# Varying a minibinder against ribosomal protein bS18

The target was small ribosomal subunit protein bS18.

Target sequence: MSEEATTSTAPGAPVGNGPARRPFFRRRKVCPFSGAGSPKIDYKDVKLLQRYISERGKIVPSRITAVSQKKQRELAKAIKRARFLALLPYVVK

Starting binder: GGDEEGDREVTAAEFKAYLKEQGKFDIIERSLKRKAKTSPMVARVYKRFKKVTTDPSMSAKKEDKEEYENLYIDIVNSQ

Predicted structure:
Amino acid sequence: MSEEATTSTAPGAPVGNGPARRPFFRRRKVCPFSGAGSPKIDYKDVKLLQRYISERGKIVPSRITAVSQKKQRELAKAIKRARFLALLPYVVK
Amino acid sequence: GGDEEGDREVTAAEFKAYLKEQGKFDIIERSLKRKAKTSPMVARVYKRFKKVTTDPSMSAKKEDKEEYENLYIDIVNSQ
């Protein structure tokens, strides 16, 4: 539920209680494709790509997914390639 | 075909000829055909490959021709 930061803020300085000044919910999601152990963006990994495509077939905006701008461009390119190769099913809406 | 700076499209026949000129058509075709028997993913790729190289209704942008060649080589080498 909470991050370790909440345990450090749980003592509730006069301002804080649980949740502290900052909700345990992190609006600052990190890019799922950055860092060690992150999945690679690969046009052959159709299941991965489909997680970032809406029901209407549009790529989910990076403000929602927290994908960095660089990785968003890579993701879009991988999706285009997978569609060209017919690896992604055609999805309208 | 007559690829010029102003020619924006290549036909299926021109793309096939381009791949043969690069020495890549037979390698890609044989590999995809063979692997399509054991991989549903490759079977879809092979069906698409045949369409883009034989179907007269298919065309692609000239600027994308090299990218598509590299994609087919990449998928053949990765499978």

All structures and effects on binding described here were computational predictions, not measurements.

## L71A and Y72F

Both replacements lay in the binder's fourth helix, where Leu71 rested against the target's Tyr43 and Arg81, and Tyr72 against its Phe84 and Leu85.

Predicted binding was stronger, and this variant became the parent, the best design so far on which further replacements were made. Ala71 touched Arg81 and Leu85, Phe72 kept the Leu85 contact, and the binder's Asp74 lost a salt bridge to the target's Lys44. The trimmed side chains may have fitted well around Leu85, but neither could be credited alone.

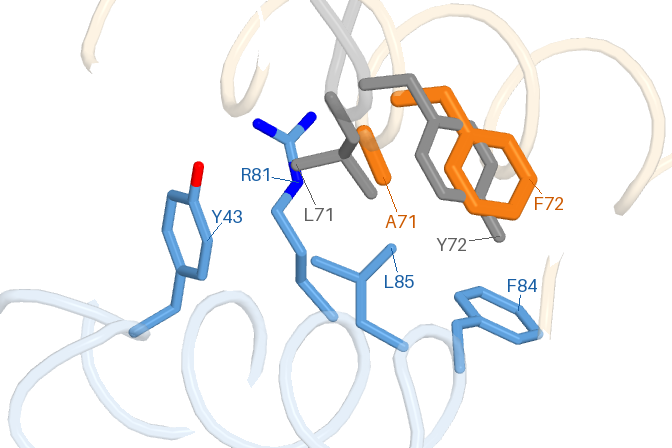
L71A and Y72F near the target's Tyr43, Arg81, Phe84 and Leu85, with old side chains in gray, new ones in orange and target residues in blue. These views use one predicted model apiece and draw its polar contacts as dashes; the description keeps to bonds found in a majority of the models.

## D64V and S78I

In the same helix, Asp64 formed a salt bridge with the target's Lys80 and leaned on its Phe84, while Ser78 only grazed its Tyr43 and Lys44.

The pair was expected to hurt binding severely, and no reliable bound structure emerged. Valine could not pair with lysine's charge, a plausible cost, though the bulkier Ile78 may also have contributed.

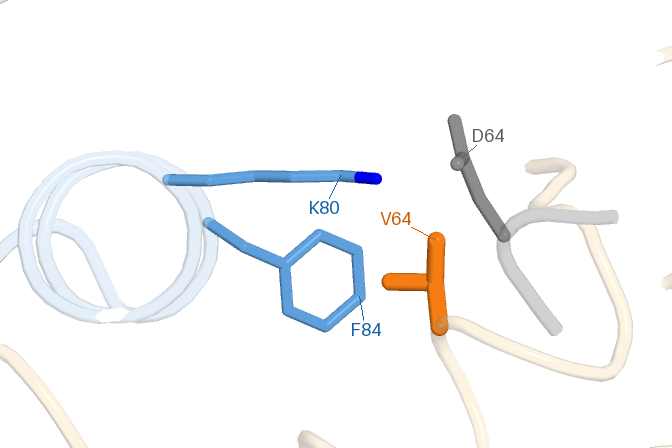
D64V beside the target's Lys80 and Phe84.

## M41L and E67K

Met41, in the binder's third helix, lay against the target's Lys44 and Leu87. Glu67, in the fourth, touched the target's Phe84.

This variant underperformed the parent in silico. Both new side chains kept those contacts, but the binder's Asp64 lost its salt bridge to Lys80. Placing a lysine near the target's positive Lys80 and Arg81 was a possible cause, although Leu41 could not be ruled out.

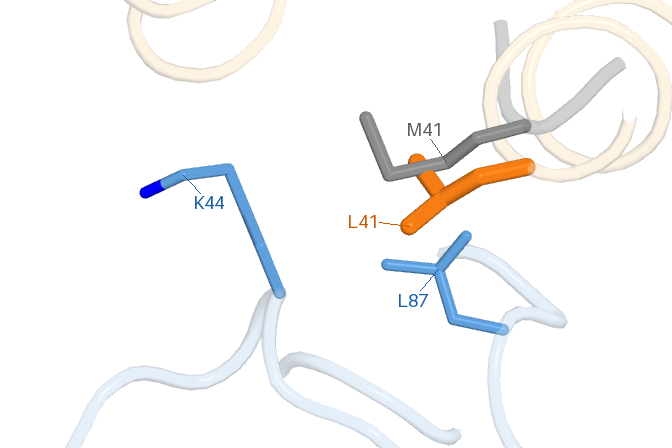
M41L with the target's Lys44 and Leu87.

## N70L

Asn70, in the binder's fourth helix, made only glancing contact with the target's Arg81.

With leucine there, predicted affinity was essentially unchanged, and the parent was retained. Leu70 was just as peripheral, so its hydrophobic side chain probably found little to bury.

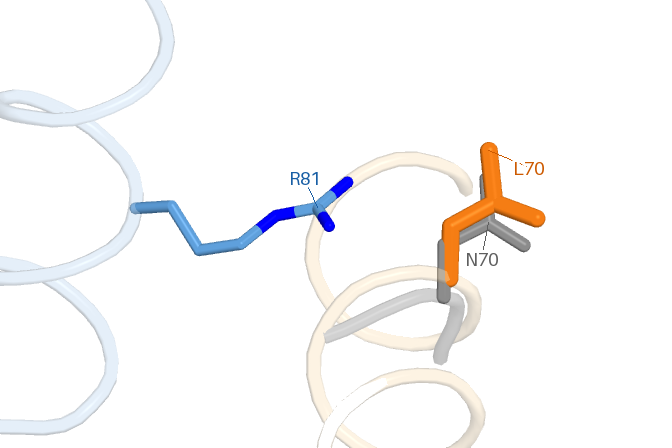
N70L near the target's Arg81.

## A60F and I75Y

Ala60, on the binder's second strand, had no consistent contact with the target. Ile75, in the fourth helix, nestled against the target's Tyr43, Lys44 and Leu85.

Together the replacements were predicted to boost binding, and both passed into the new parent. Tyr75 made a backbone hydrogen bond to Tyr43 and spanned Lys44, Leu85 and Leu87, while the binder's Met41 and Val45 gave up contacts with Lys44 and Leu85, respectively. Phe60 still had no regular partner on the target. The broad tyrosine ring was therefore the likelier source of the gain, though an indirect effect of Phe60 remained possible.

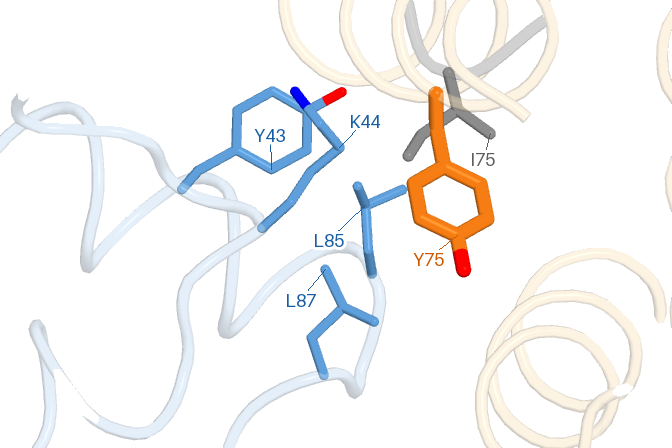
I75Y among the target's Tyr43, Lys44, Leu85 and Leu87.

## A71L

This replacement restored the binder's original leucine where Ala71 touched the target's Arg81 and Leu85.

The variant performed about as well as the parent in silico, and alanine stayed. Leu71 reached the target's Tyr43 as well, to no evident benefit. The site apparently accepted either a small or a larger nonpolar side chain.

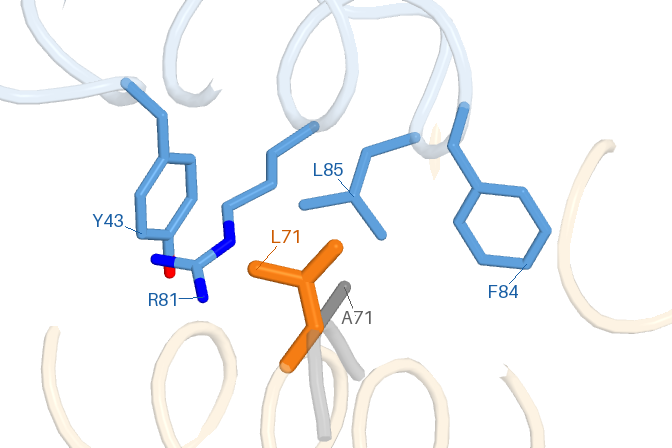
A71L with the target's Tyr43, Arg81, Phe84 and Leu85.

## Y75S

The binder's Tyr75 covered the target's Lys44, Leu85 and Leu87 and made a backbone hydrogen bond to its Tyr43.

Serine lowered predicted affinity and was not kept. It preserved the backbone bond and added another hydrogen bond to Tyr43, but the ring's packing disappeared. The binder's Met41 and Val45 regained their earlier contacts, while its Arg44 lost a hydrogen bond to the backbone of the target's Ala86. A small polar group seemed a poor substitute for broad hydrophobic cover.

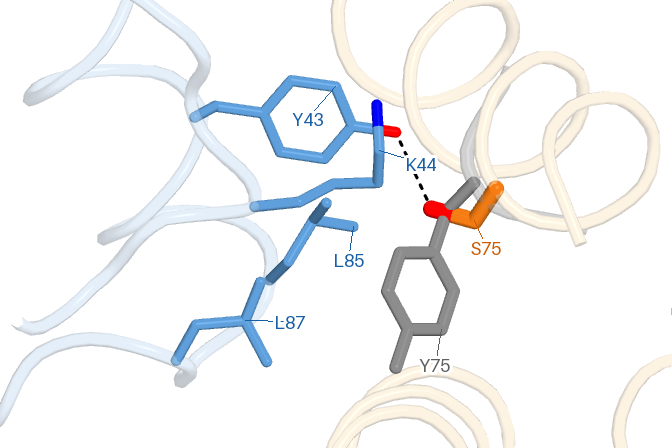
Y75S beside the target's Tyr43, Lys44, Leu85 and Leu87.

## F72S

Phe72, in the binder's fourth helix, pressed against the target's Leu85.

Predicted binding was weaker with serine, so phenylalanine remained. Ser72 scarcely reached Leu85, and although the binder's Val45 picked up a contact with that leucine, it apparently could not make up for the missing ring.

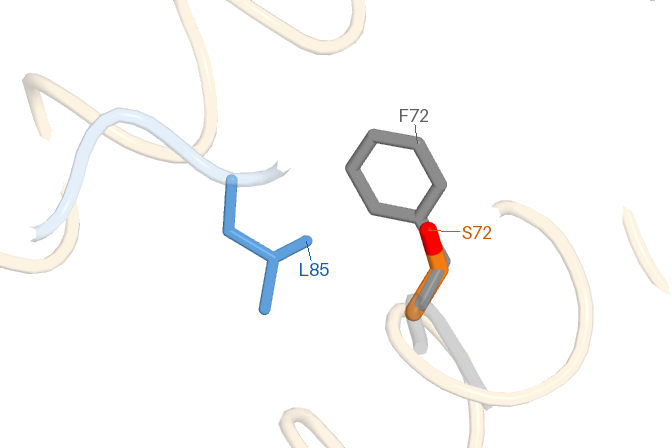
F72S next to the target's Leu85.

## R44H and Y75E

The binder's Arg44, in the third helix, hydrogen-bonded to the backbone of the target's Ala86. Its Tyr75 lay across the target's Lys44, Leu85 and Leu87, with a backbone bond to Tyr43.

The variant underperformed by a wide margin in silico and was dropped. His44 still bonded to Ala86, and Glu75 formed a hydrogen bond to Tyr43 and a salt bridge with Lys44. The binder's Asp74 left Tyr43 and paired with the target's Arg81. The new polar contacts probably failed to repay the loss of the ring against the leucines, though histidine may have shared the blame.

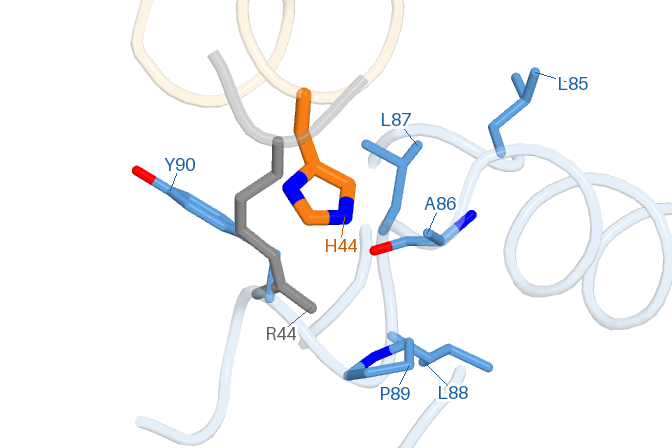
R44H alongside the target's stretch from Leu85 to Tyr90.

## Y68F and D74W

In the binder's fourth helix, Tyr68 rested on the target's Phe84, and Asp74 both touched and hydrogen-bonded to the target's Tyr43.

Predicted affinity fell sharply, with no dependable pose to inspect, and the parent stood. Exchanging a small acid for bulky tryptophan was the more drastic change and may have disrupted the Tyr43 contact, but its effect was not separated from that of Phe68.

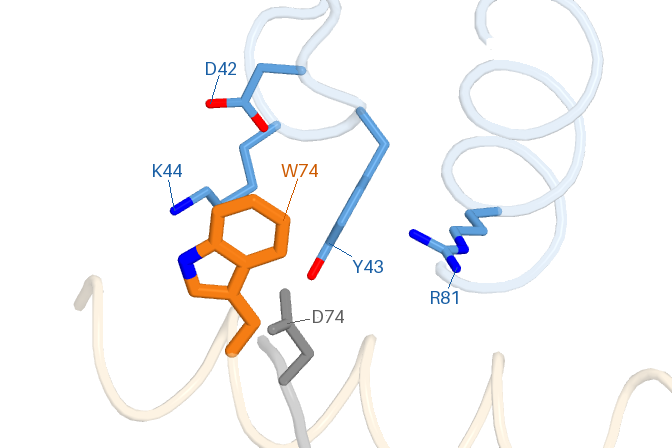
D74W near the target's Asp42, Tyr43, Lys44 and Arg81.

## F72Y

This replacement returned a hydroxyl to the binder's Phe72, whose ring sat against the target's Leu85.

It was expected neither to help nor to hurt appreciably, and Phe72 was kept. Tyr72 touched the target's Phe84 as well as Leu85. Set beside the serine variant, this suggested that the ring mattered and the hydroxyl was optional.

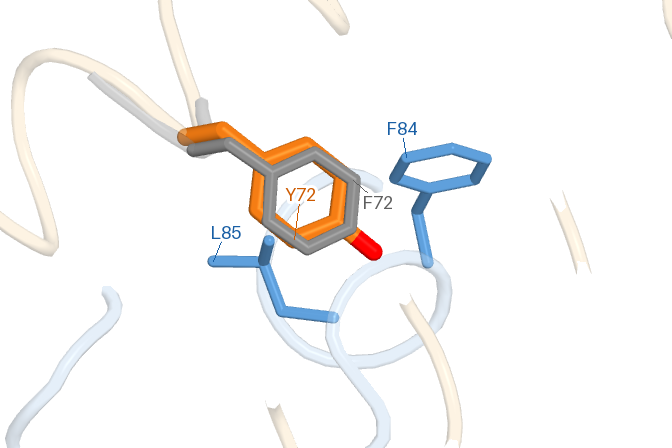
F72Y with the target's Phe84 and Leu85.

## V45E

Val45, in the binder's third helix, made a hydrophobic contact with the target's Leu87.

Glutamate was predicted to diminish binding drastically, and the variant yielded no trustworthy complex. A charged group pushed against leucine would have to shed water without gaining a partner, which likely explained why valine suited the site better.

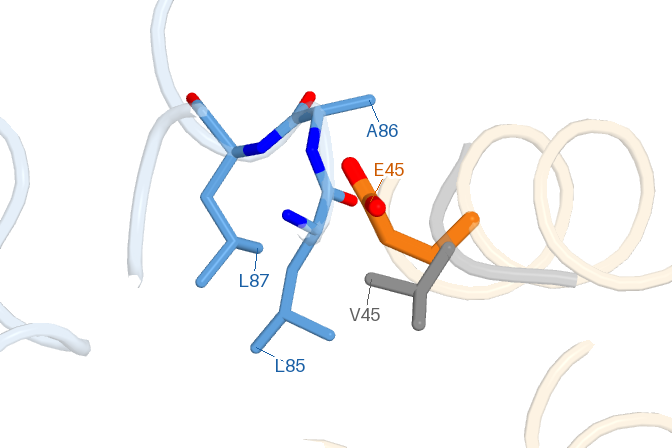
V45E laid onto the parent's pose, near the target's Leu85, Ala86 and Leu87.

## M41L and D64Q

The binder's Met41 touched the target's Leu87, and its Asp64 paired with the target's Lys80.

Predicted binding was weaker than the parent's, and neither replacement was adopted. Leu41 held on to Leu87, but Gln64 made no lasting target contact. The binder's Glu67 switched its salt bridge from Arg81 to Lys80, leaving one acid to serve both basic residues. Losing the charge at position 64 was a plausible cause, but M41L appeared only in variants that underperformed and could have contributed.

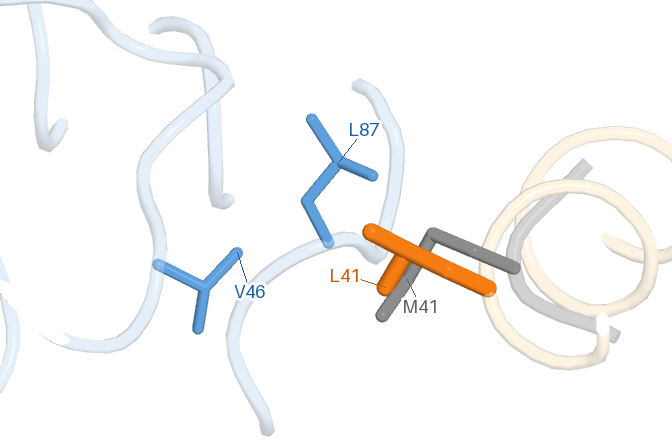
M41L near the target's Val46 and Leu87.

## A71K

The binder's Ala71 sat against the target's Arg81 and Leu85.

With lysine, predicted affinity was far lower and the binding pose became uncertain, so alanine was retained. Since leucine had been tolerated, size alone was an unlikely explanation. More probably, a positive charge was unwelcome between an arginine and a hydrophobic side chain.

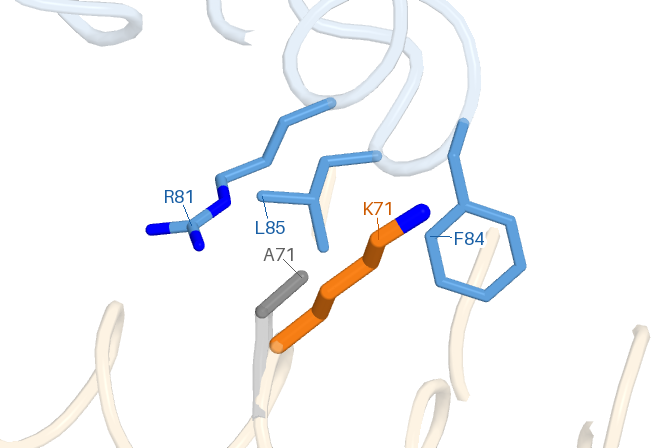
A71K beside the target's Arg81, Phe84 and Leu85.

## Y75K

Here lysine replaced the binder's Tyr75, which spread over the target's Lys44, Leu85 and Leu87 and made a backbone bond to its Tyr43.

The change was expected to hurt greatly and was discarded. Lys75 kept only the backbone bond, while the binder's Val45 gained contact with Leu85. Like serine and glutamate, lysine failed to reproduce the ring's packing, and repulsion from the target's Lys44 may have added to the cost.

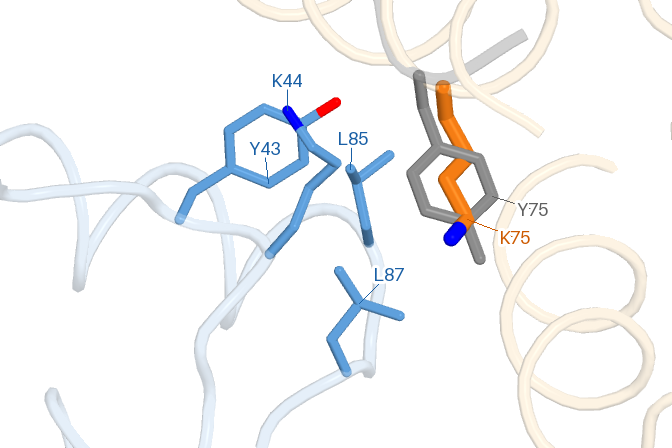
Y75K among the target's Tyr43, Lys44, Leu85 and Leu87.

## V45G and D64L

The binder's Val45 leaned on the target's Leu87, and its Asp64 formed the salt bridge to the target's Lys80.

This variant fell far short of the parent in silico and gave no credible bound structure. Glycine removed a hydrophobic side chain and may have loosened the third helix, while leucine removed the acid. Either could have accounted for the loss.

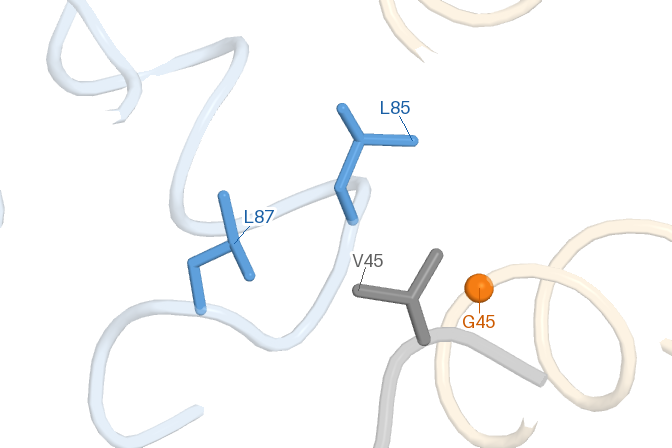
V45G near the target's Leu85 and Leu87.

## R44G and F72G

The binder's Arg44 bonded to the backbone of the target's Ala86, and its Phe72 packed against the target's Leu85.

The double replacement was predicted to diminish binding, leaving the parent in place. Neither glycine kept a stable target contact. Elsewhere, the binder's Phe15, Tyr68 and Asp74 picked up the target's Phe84, Lys80 and Arg81, respectively, which apparently did not compensate. The result agreed with the need for a ring at position 72 but left Arg44's own contribution unresolved.

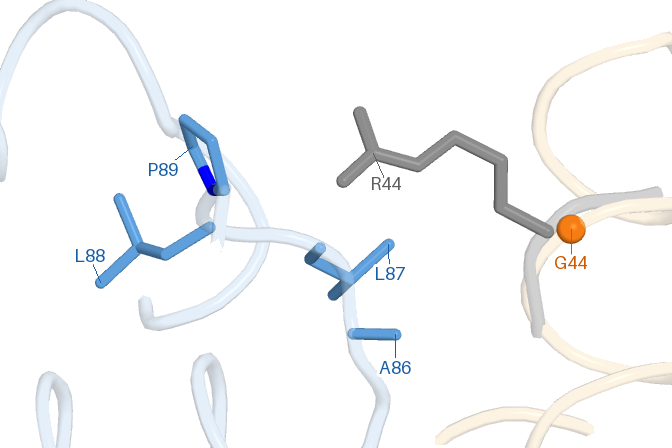
R44G beside the target's Ala86, Leu87, Leu88 and Pro89.

## Y68N

Tyr68, in the binder's fourth helix, lay against the target's Phe84.

Asparagine outperformed it in silico and was carried forward. Asn68 still touched Phe84, so the contacts did not explain the gain. A smaller side chain may simply have let the helix settle more comfortably against the target.

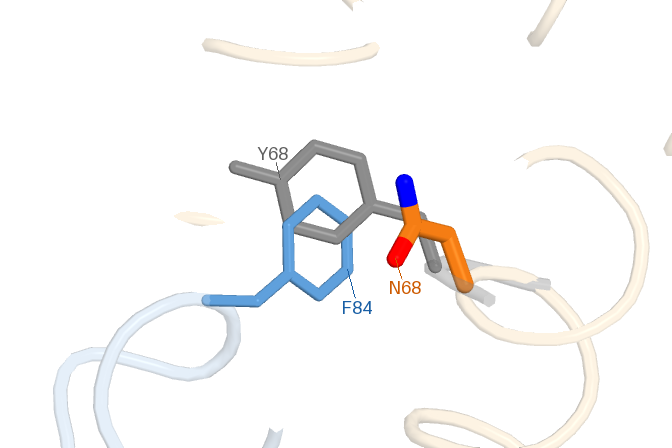
Y68N next to the target's Phe84.

## The best design and what bS18 favored

The Y68N variant was the best overall, carrying A60F, Y68N, L71A, Y72F and I75Y. Its modelled interface was confident, and its predicted binding was much stronger than that of the starting design.

Final binder: GGDEEGDREVTAAEFKAYLKEQGKFDIIERSLKRKAKTSPMVARVYKRFKKVTTDPSMSFKKEDKEENENAFIDYVNSQ

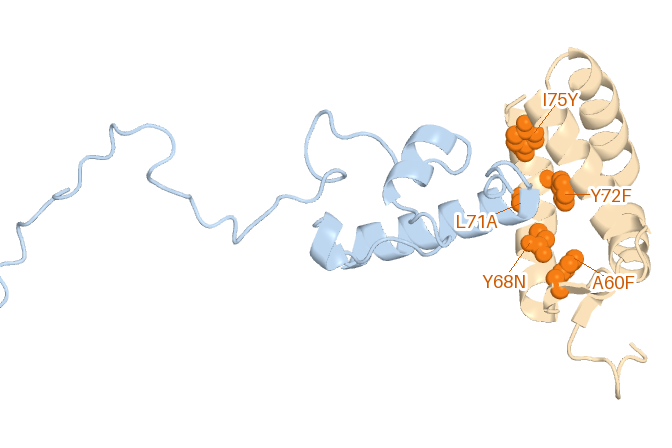
The final complex, with the target in pale blue, the binder in pale orange and side chains that differ from the start as orange spheres.

The predictions favored nonpolar cover for the target's Leu85 and Leu87. On the binder, that meant tyrosine at position 75, phenylalanine or tyrosine at 72, valine at 45, and alanine or leucine at 71. Against the target's Phe84, asparagine at binder position 68 was preferred to tyrosine, while position 70 accepted asparagine or leucine equally.

Polar contacts surrounded this patch. The binder's Asp64 and Glu67 paired with the target's Lys80 and Arg81, its Asp74 bonded to Tyr43, its Arg44 to the backbone from Ala86 to Leu88, and its Arg48 to Tyr90. The predictions favored leaving these in place, along with Met41 against Leu87, though Arg48 was never varied and the rest were changed only in pairs.

The clearest things to avoid, by these predictions, were serine in place of the binder's rings at 72 and 75, and charges facing the target's leucines: glutamate at 45 or lysine at 71 or 75.